The starting design is a nanobody set against a helical surface of its target, a DUF4398 domain-containing protein from Verrucomicrobiota.

Target sequence: MKHRTAFWLMLALVLSQAMAPLSGNEADDQPHMREAIGHLEAARTAKAPLTSLNAARKELVSAKPNKKGQRKDAIAYVDEAIAYATTGDRAKMQEKITKAISNVKSGIARSK

Starting nanobody: EVQLVESGGGLVQAGGSLRLSCVASGIFDIDFPPAWYRQPPGNERDWVATIFNGFIKPADSVKGRFTVSRDNAKNTLYLQMNSLEPEDTATYYCWDFERDIWGQGTLVTVSS

Residues are numbered sequentially along each chain, without an antibody numbering scheme. The binder leans mainly on its CDR2 loop: T50 and N53 hydrogen-bond to target T86 and D79, F52 packs against target I82, and F55 rests on target A83 and Y84. Framework residue W47 adds packing against target T87. All structures and outcomes here are computed, so statements about binding are predictions, not measurements.

Each design mutates the parent sequence, the best one so far, and is compared with it.

## Design 1: A35->D

A35->D, in CDR1, ranks lower. The original alanine only grazes target T86, and with aspartate the binder has no reliable modelled position. A charge at the interface edge may be costly when it has no partner.

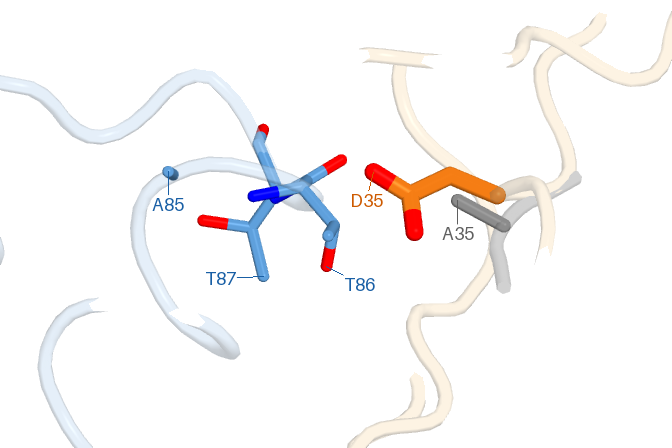
A35->D is overlaid on the parent's pose near target A85, T86 and T87, with the old side chain gray, the new one orange and target residues blue. Each close-up shows one of several predicted models, with close polar atoms joined by dashes; the discussion ignores those that don't recur across predictions.

## Design 2: P34->Q

The predicted effect of P34->Q is negative. This CDR1 proline also just brushes target T86, yet replacing it leaves the pose uncertain. So light a contact explains little; proline's rigidity may help shape the loop.

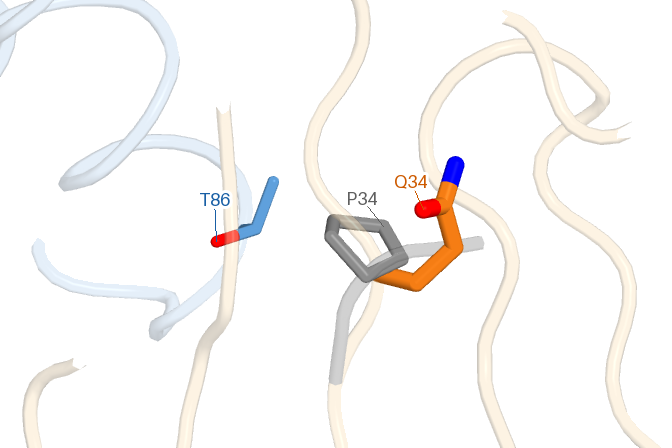
P34->Q is overlaid on the parent's pose beside target T86.

## Design 3: P34->R, F52->L, F55->I

Together, P34->R, F52->L and F55->I are predicted to weaken binding. The proline goes again, along with the CDR2 rings that cover target I82, A83 and Y84, and no convincing complex emerges. Leucine and isoleucine remain hydrophobic but lack a flat face, though any of the three mutations could be responsible.

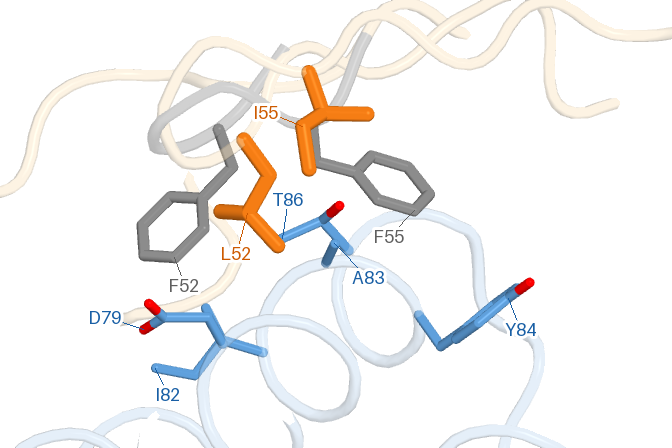
F52->L and F55->I are overlaid on the parent's pose near target I82, A83 and Y84.

## Design 4: T50->S, F52->M

Pairing T50->S with F52->M ranks lower. Serine keeps the hydroxyl that bonds to target T86 but lacks threonine's methyl, while methionine replaces the ring against target I82 with a flexible chain. The placement becomes unreliable, perhaps because similar chemistry is not enough without similar shape.

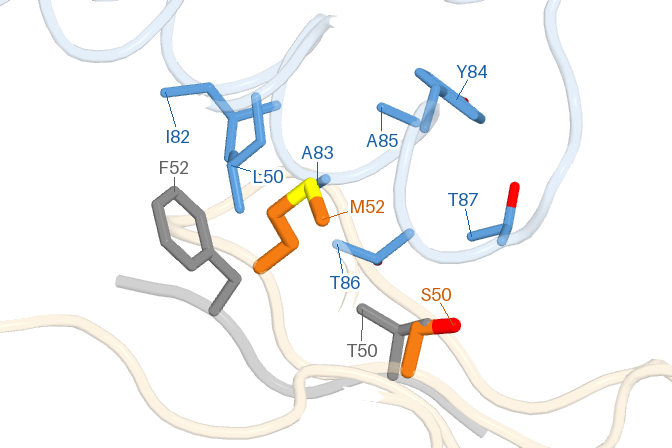
F52->M and T50->S are overlaid on the parent's pose near target I82, A83 and T86.

## Design 5: P33->A

P33->A leaves the ranking about the same. Neither proline nor alanine makes lasting contact with the target from this CDR1 position, which fits the neutral result. The starting design remains the parent sequence.

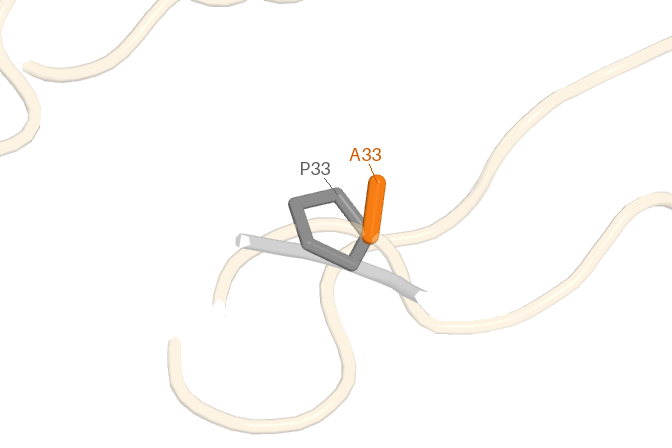
P33->A is shown with the old binder overlaid on the new pose and no target residue close enough to draw.

## Design 6: P33->A, F52->Y, N53->R

Combining P33->A, F52->Y and N53->R ranks far higher. Where F52 packed only on target I82, Y52 packs on D79, I82 and A83 and hydrogen-bonds to D79. Binder R53 replaces asparagine's hydrogen bond with packing and a salt bridge to that same aspartate, despite sitting near the like charge of target R57.

A33 still makes no steady contact and was neutral alone, so the gain probably comes from CDR2, although its two mutations cannot be separated. All three enter the parent sequence.

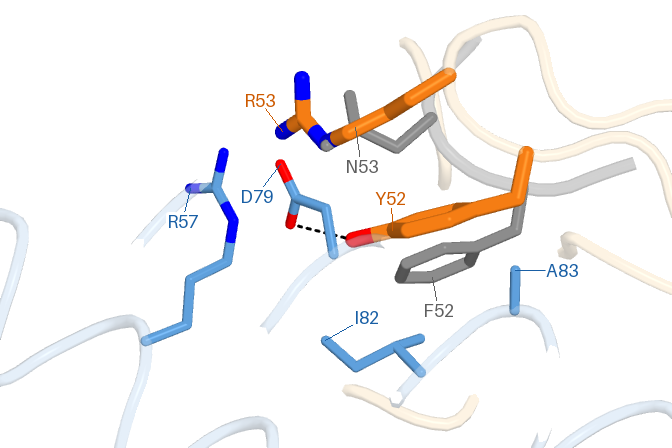
F52->Y and N53->R are shown with target R57, D79, I82 and A83.

## Design 7: G54->R, F55->V, E98->N

The predicted effect of G54->R, F55->V and E98->N is strongly negative. In the parent, binder G54 has no steady contact, F55 covers target A83, Y84 and T87, and E98 in CDR3 packs on target N54 and K58, forming a salt bridge with the lysine. The variant gives up a ring and a charge pair at once, and finds no dependable pose.

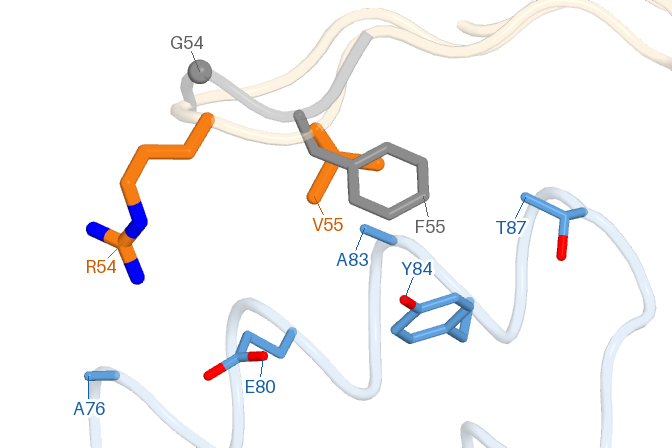
F55->V and G54->R are overlaid on the parent's pose near target E80, A83, Y84 and T87.

## Design 8: A35->Y, T50->L, F55->Y

A35->Y, T50->L and F55->Y together rank far lower. All three side chains grow along the target stretch from A83 to T87, and leucine cannot make threonine's hydrogen bond to T86. Crowding or the lost bond could explain why the model cannot place this binder with confidence.

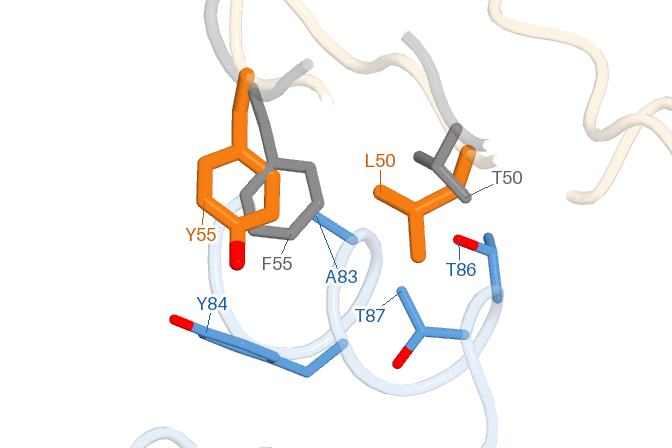
F55->Y and T50->L are overlaid on the parent's pose near target A83, Y84, T86 and T87.

## Design 9: F55->V

On its own, F55->V is predicted to weaken binding greatly. Valine is probably too short to span target A83, Y84 and T87 as phenylalanine does, and the pose is no longer trustworthy. This mutation could account for the drop in design 7 by itself.

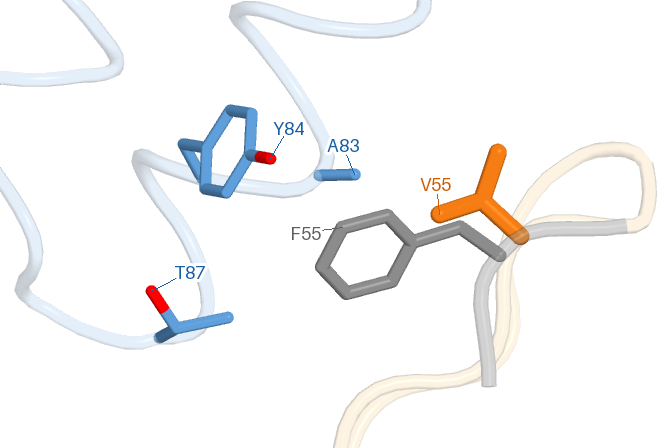
F55->V is shown with target A83, Y84 and T87.

## Design 10: T50->Q

T50->Q ranks far lower. Binder T50 hydrogen-bonds to target T86, while the glutamine variant has no well-defined placement. Glutamine can form hydrogen bonds too, but its longer reach likely suits this close approach poorly.

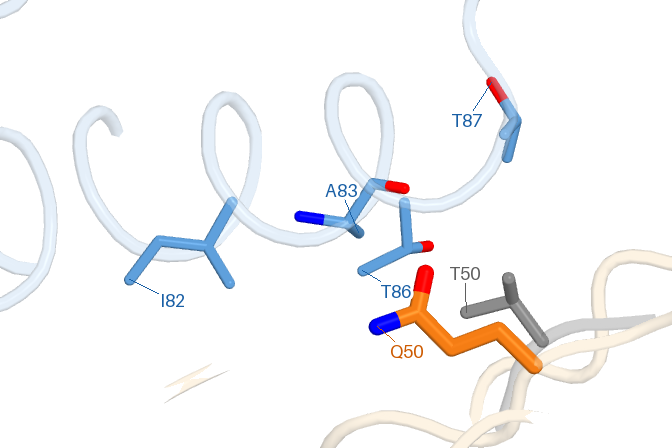
T50->Q is overlaid on the parent's pose near target I82, A83, T86 and T87.

## Design 11: F97->L, E98->N

For the CDR3 pair F97->L and E98->N, the predicted effect is negative. F97 packs against target L50, N54 and I82; leucine keeps L50 and reaches T86 but loses the other two. N98 hydrogen-bonds to target N54 and gives up the salt bridge to K58. The new contacts apparently do not repay the lost ones, though each mutation's share is unknown.

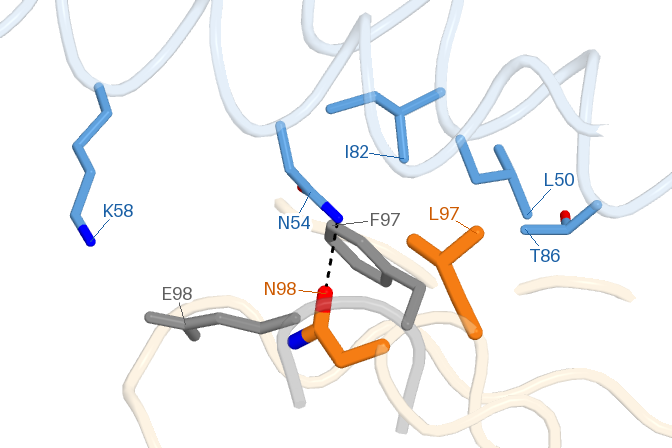
F97->L and E98->N are shown with target L50, N54, K58, I82 and T86.

## Design 12: T50->V, F55->Y, F97->W

With T50->V, F55->Y and F97->W, the design ranks much lower. Valine matches threonine's shape but has no hydroxyl for target T86, and both phenylalanines give way to larger side chains at their packing sites. No reliable arrangement remains to show which matters most.

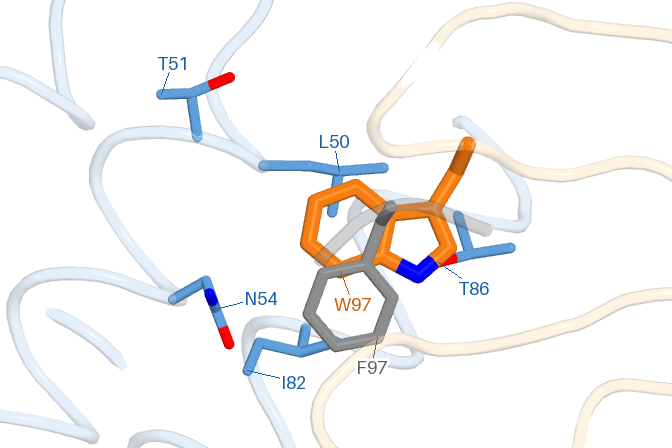
F97->W is shown with target L50, N54, I82 and T86.

## Design 13: R53->S, F55->P, F97->D

R53->S, F55->P and F97->D are predicted to weaken binding sharply. They remove the salt bridge to target D79 and two packing rings, and put a charge where F97 met hydrophobic target L50 and I82. Each could contribute to the uncertain pose.

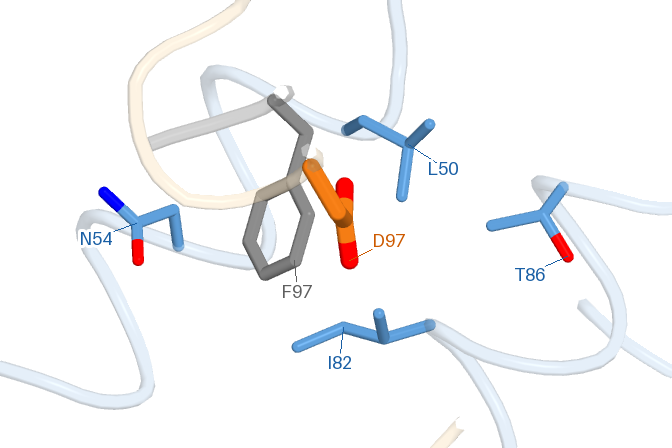
F97->D is overlaid on the parent's pose near target L50, N54, I82 and T86.

## Design 14: W95->Y

W95->Y, in CDR3, ranks higher. Tryptophan packs against target L50, whereas tyrosine only skims it, so the contacts do not explain the gain. The smaller ring may let its neighbours settle better. Y95 joins the parent sequence.

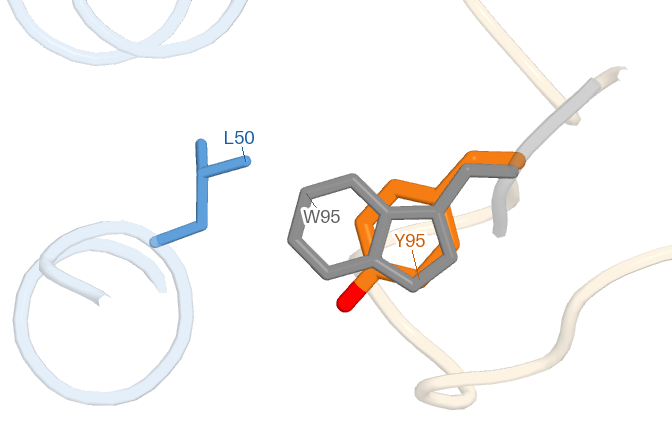
W95->Y is shown beside target L50.

## Design 15: T50->G, Y52->H, F97->L

The predicted effect of T50->G, Y52->H and F97->L is strongly negative. Glycine has no side chain to bond to target T86, histidine may not reach target D79 as tyrosine does, and leucine removes the ring from target L50, N54 and I82. With all three altered, the model settles on no credible complex.

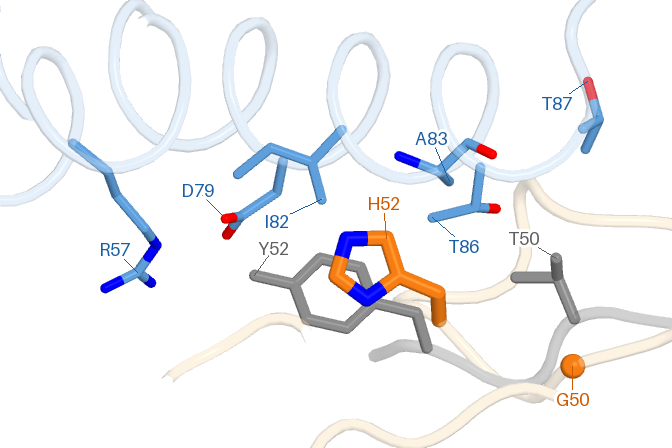
Y52->H and T50->G are overlaid on the parent's pose near target D79, I82, A83 and T86.

## Design 16: D29->S, G54->S

D29->S in CDR1 and G54->S in CDR2 are together predicted to strengthen binding. Neither position touches the target steadily before or after, and binder W47 loses some packing on target T86. The contacts leave this gain unexplained, though loop shape or overall charge might play a part. Both mutations are kept.

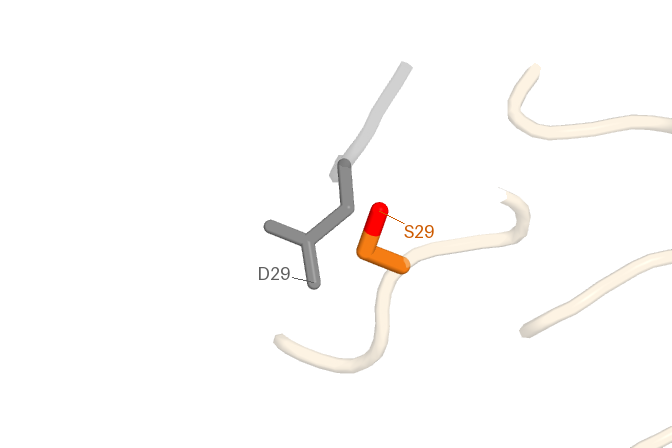
D29->S is shown with no target residue close enough to draw.

## What the target asks of a binder

Design 16 is the best overall and ranks far above the start, with a confidently modelled interface. It carries D29->S, P33->A, F52->Y, N53->R, G54->S and W95->Y.

Final nanobody: EVQLVESGGGLVQAGGSLRLSCVASGIFSIDFAPAWYRQPPGNERDWVATIYRSFIKPADSVKGRFTVSRDNAKNTLYLQMNSLEPEDTATYYCYDFERDIWGQGTLVTVSS

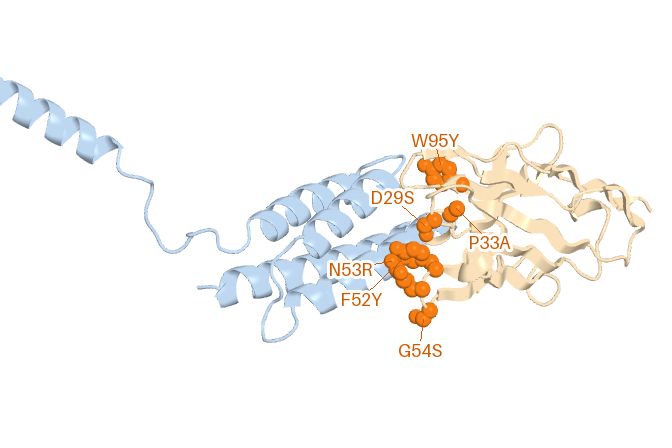
The whole final complex shows the target in pale blue, the binder in pale orange and side chains that differ from the start as orange spheres.

The predictions favor aromatic packing across the target's helices, supported by well-placed polar groups. In CDR2, that means a compact threonine at 50 for target T86, tyrosine at 52 to cover I82 and A83 while bonding to D79, arginine at 53 to pair with D79, and phenylalanine at 55 across A83, Y84 and T87. In CDR3, they favor phenylalanine at 97 against target L50, N54 and I82, glutamate at 98 opposite K58, and tyrosine over tryptophan at 95. From the framework, W47 packs on target T87 and Y37 hydrogen-bonds to the backbone of T86, though neither was varied.

The clearest changes to avoid are valine at binder position 55 and glutamine at 50, followed by aspartate at 35 and glutamine at 34, each of which ranks lower alone. Replacing Y52, R53, F97 or E98 also looks unfavorable, but that evidence comes only from combined mutations.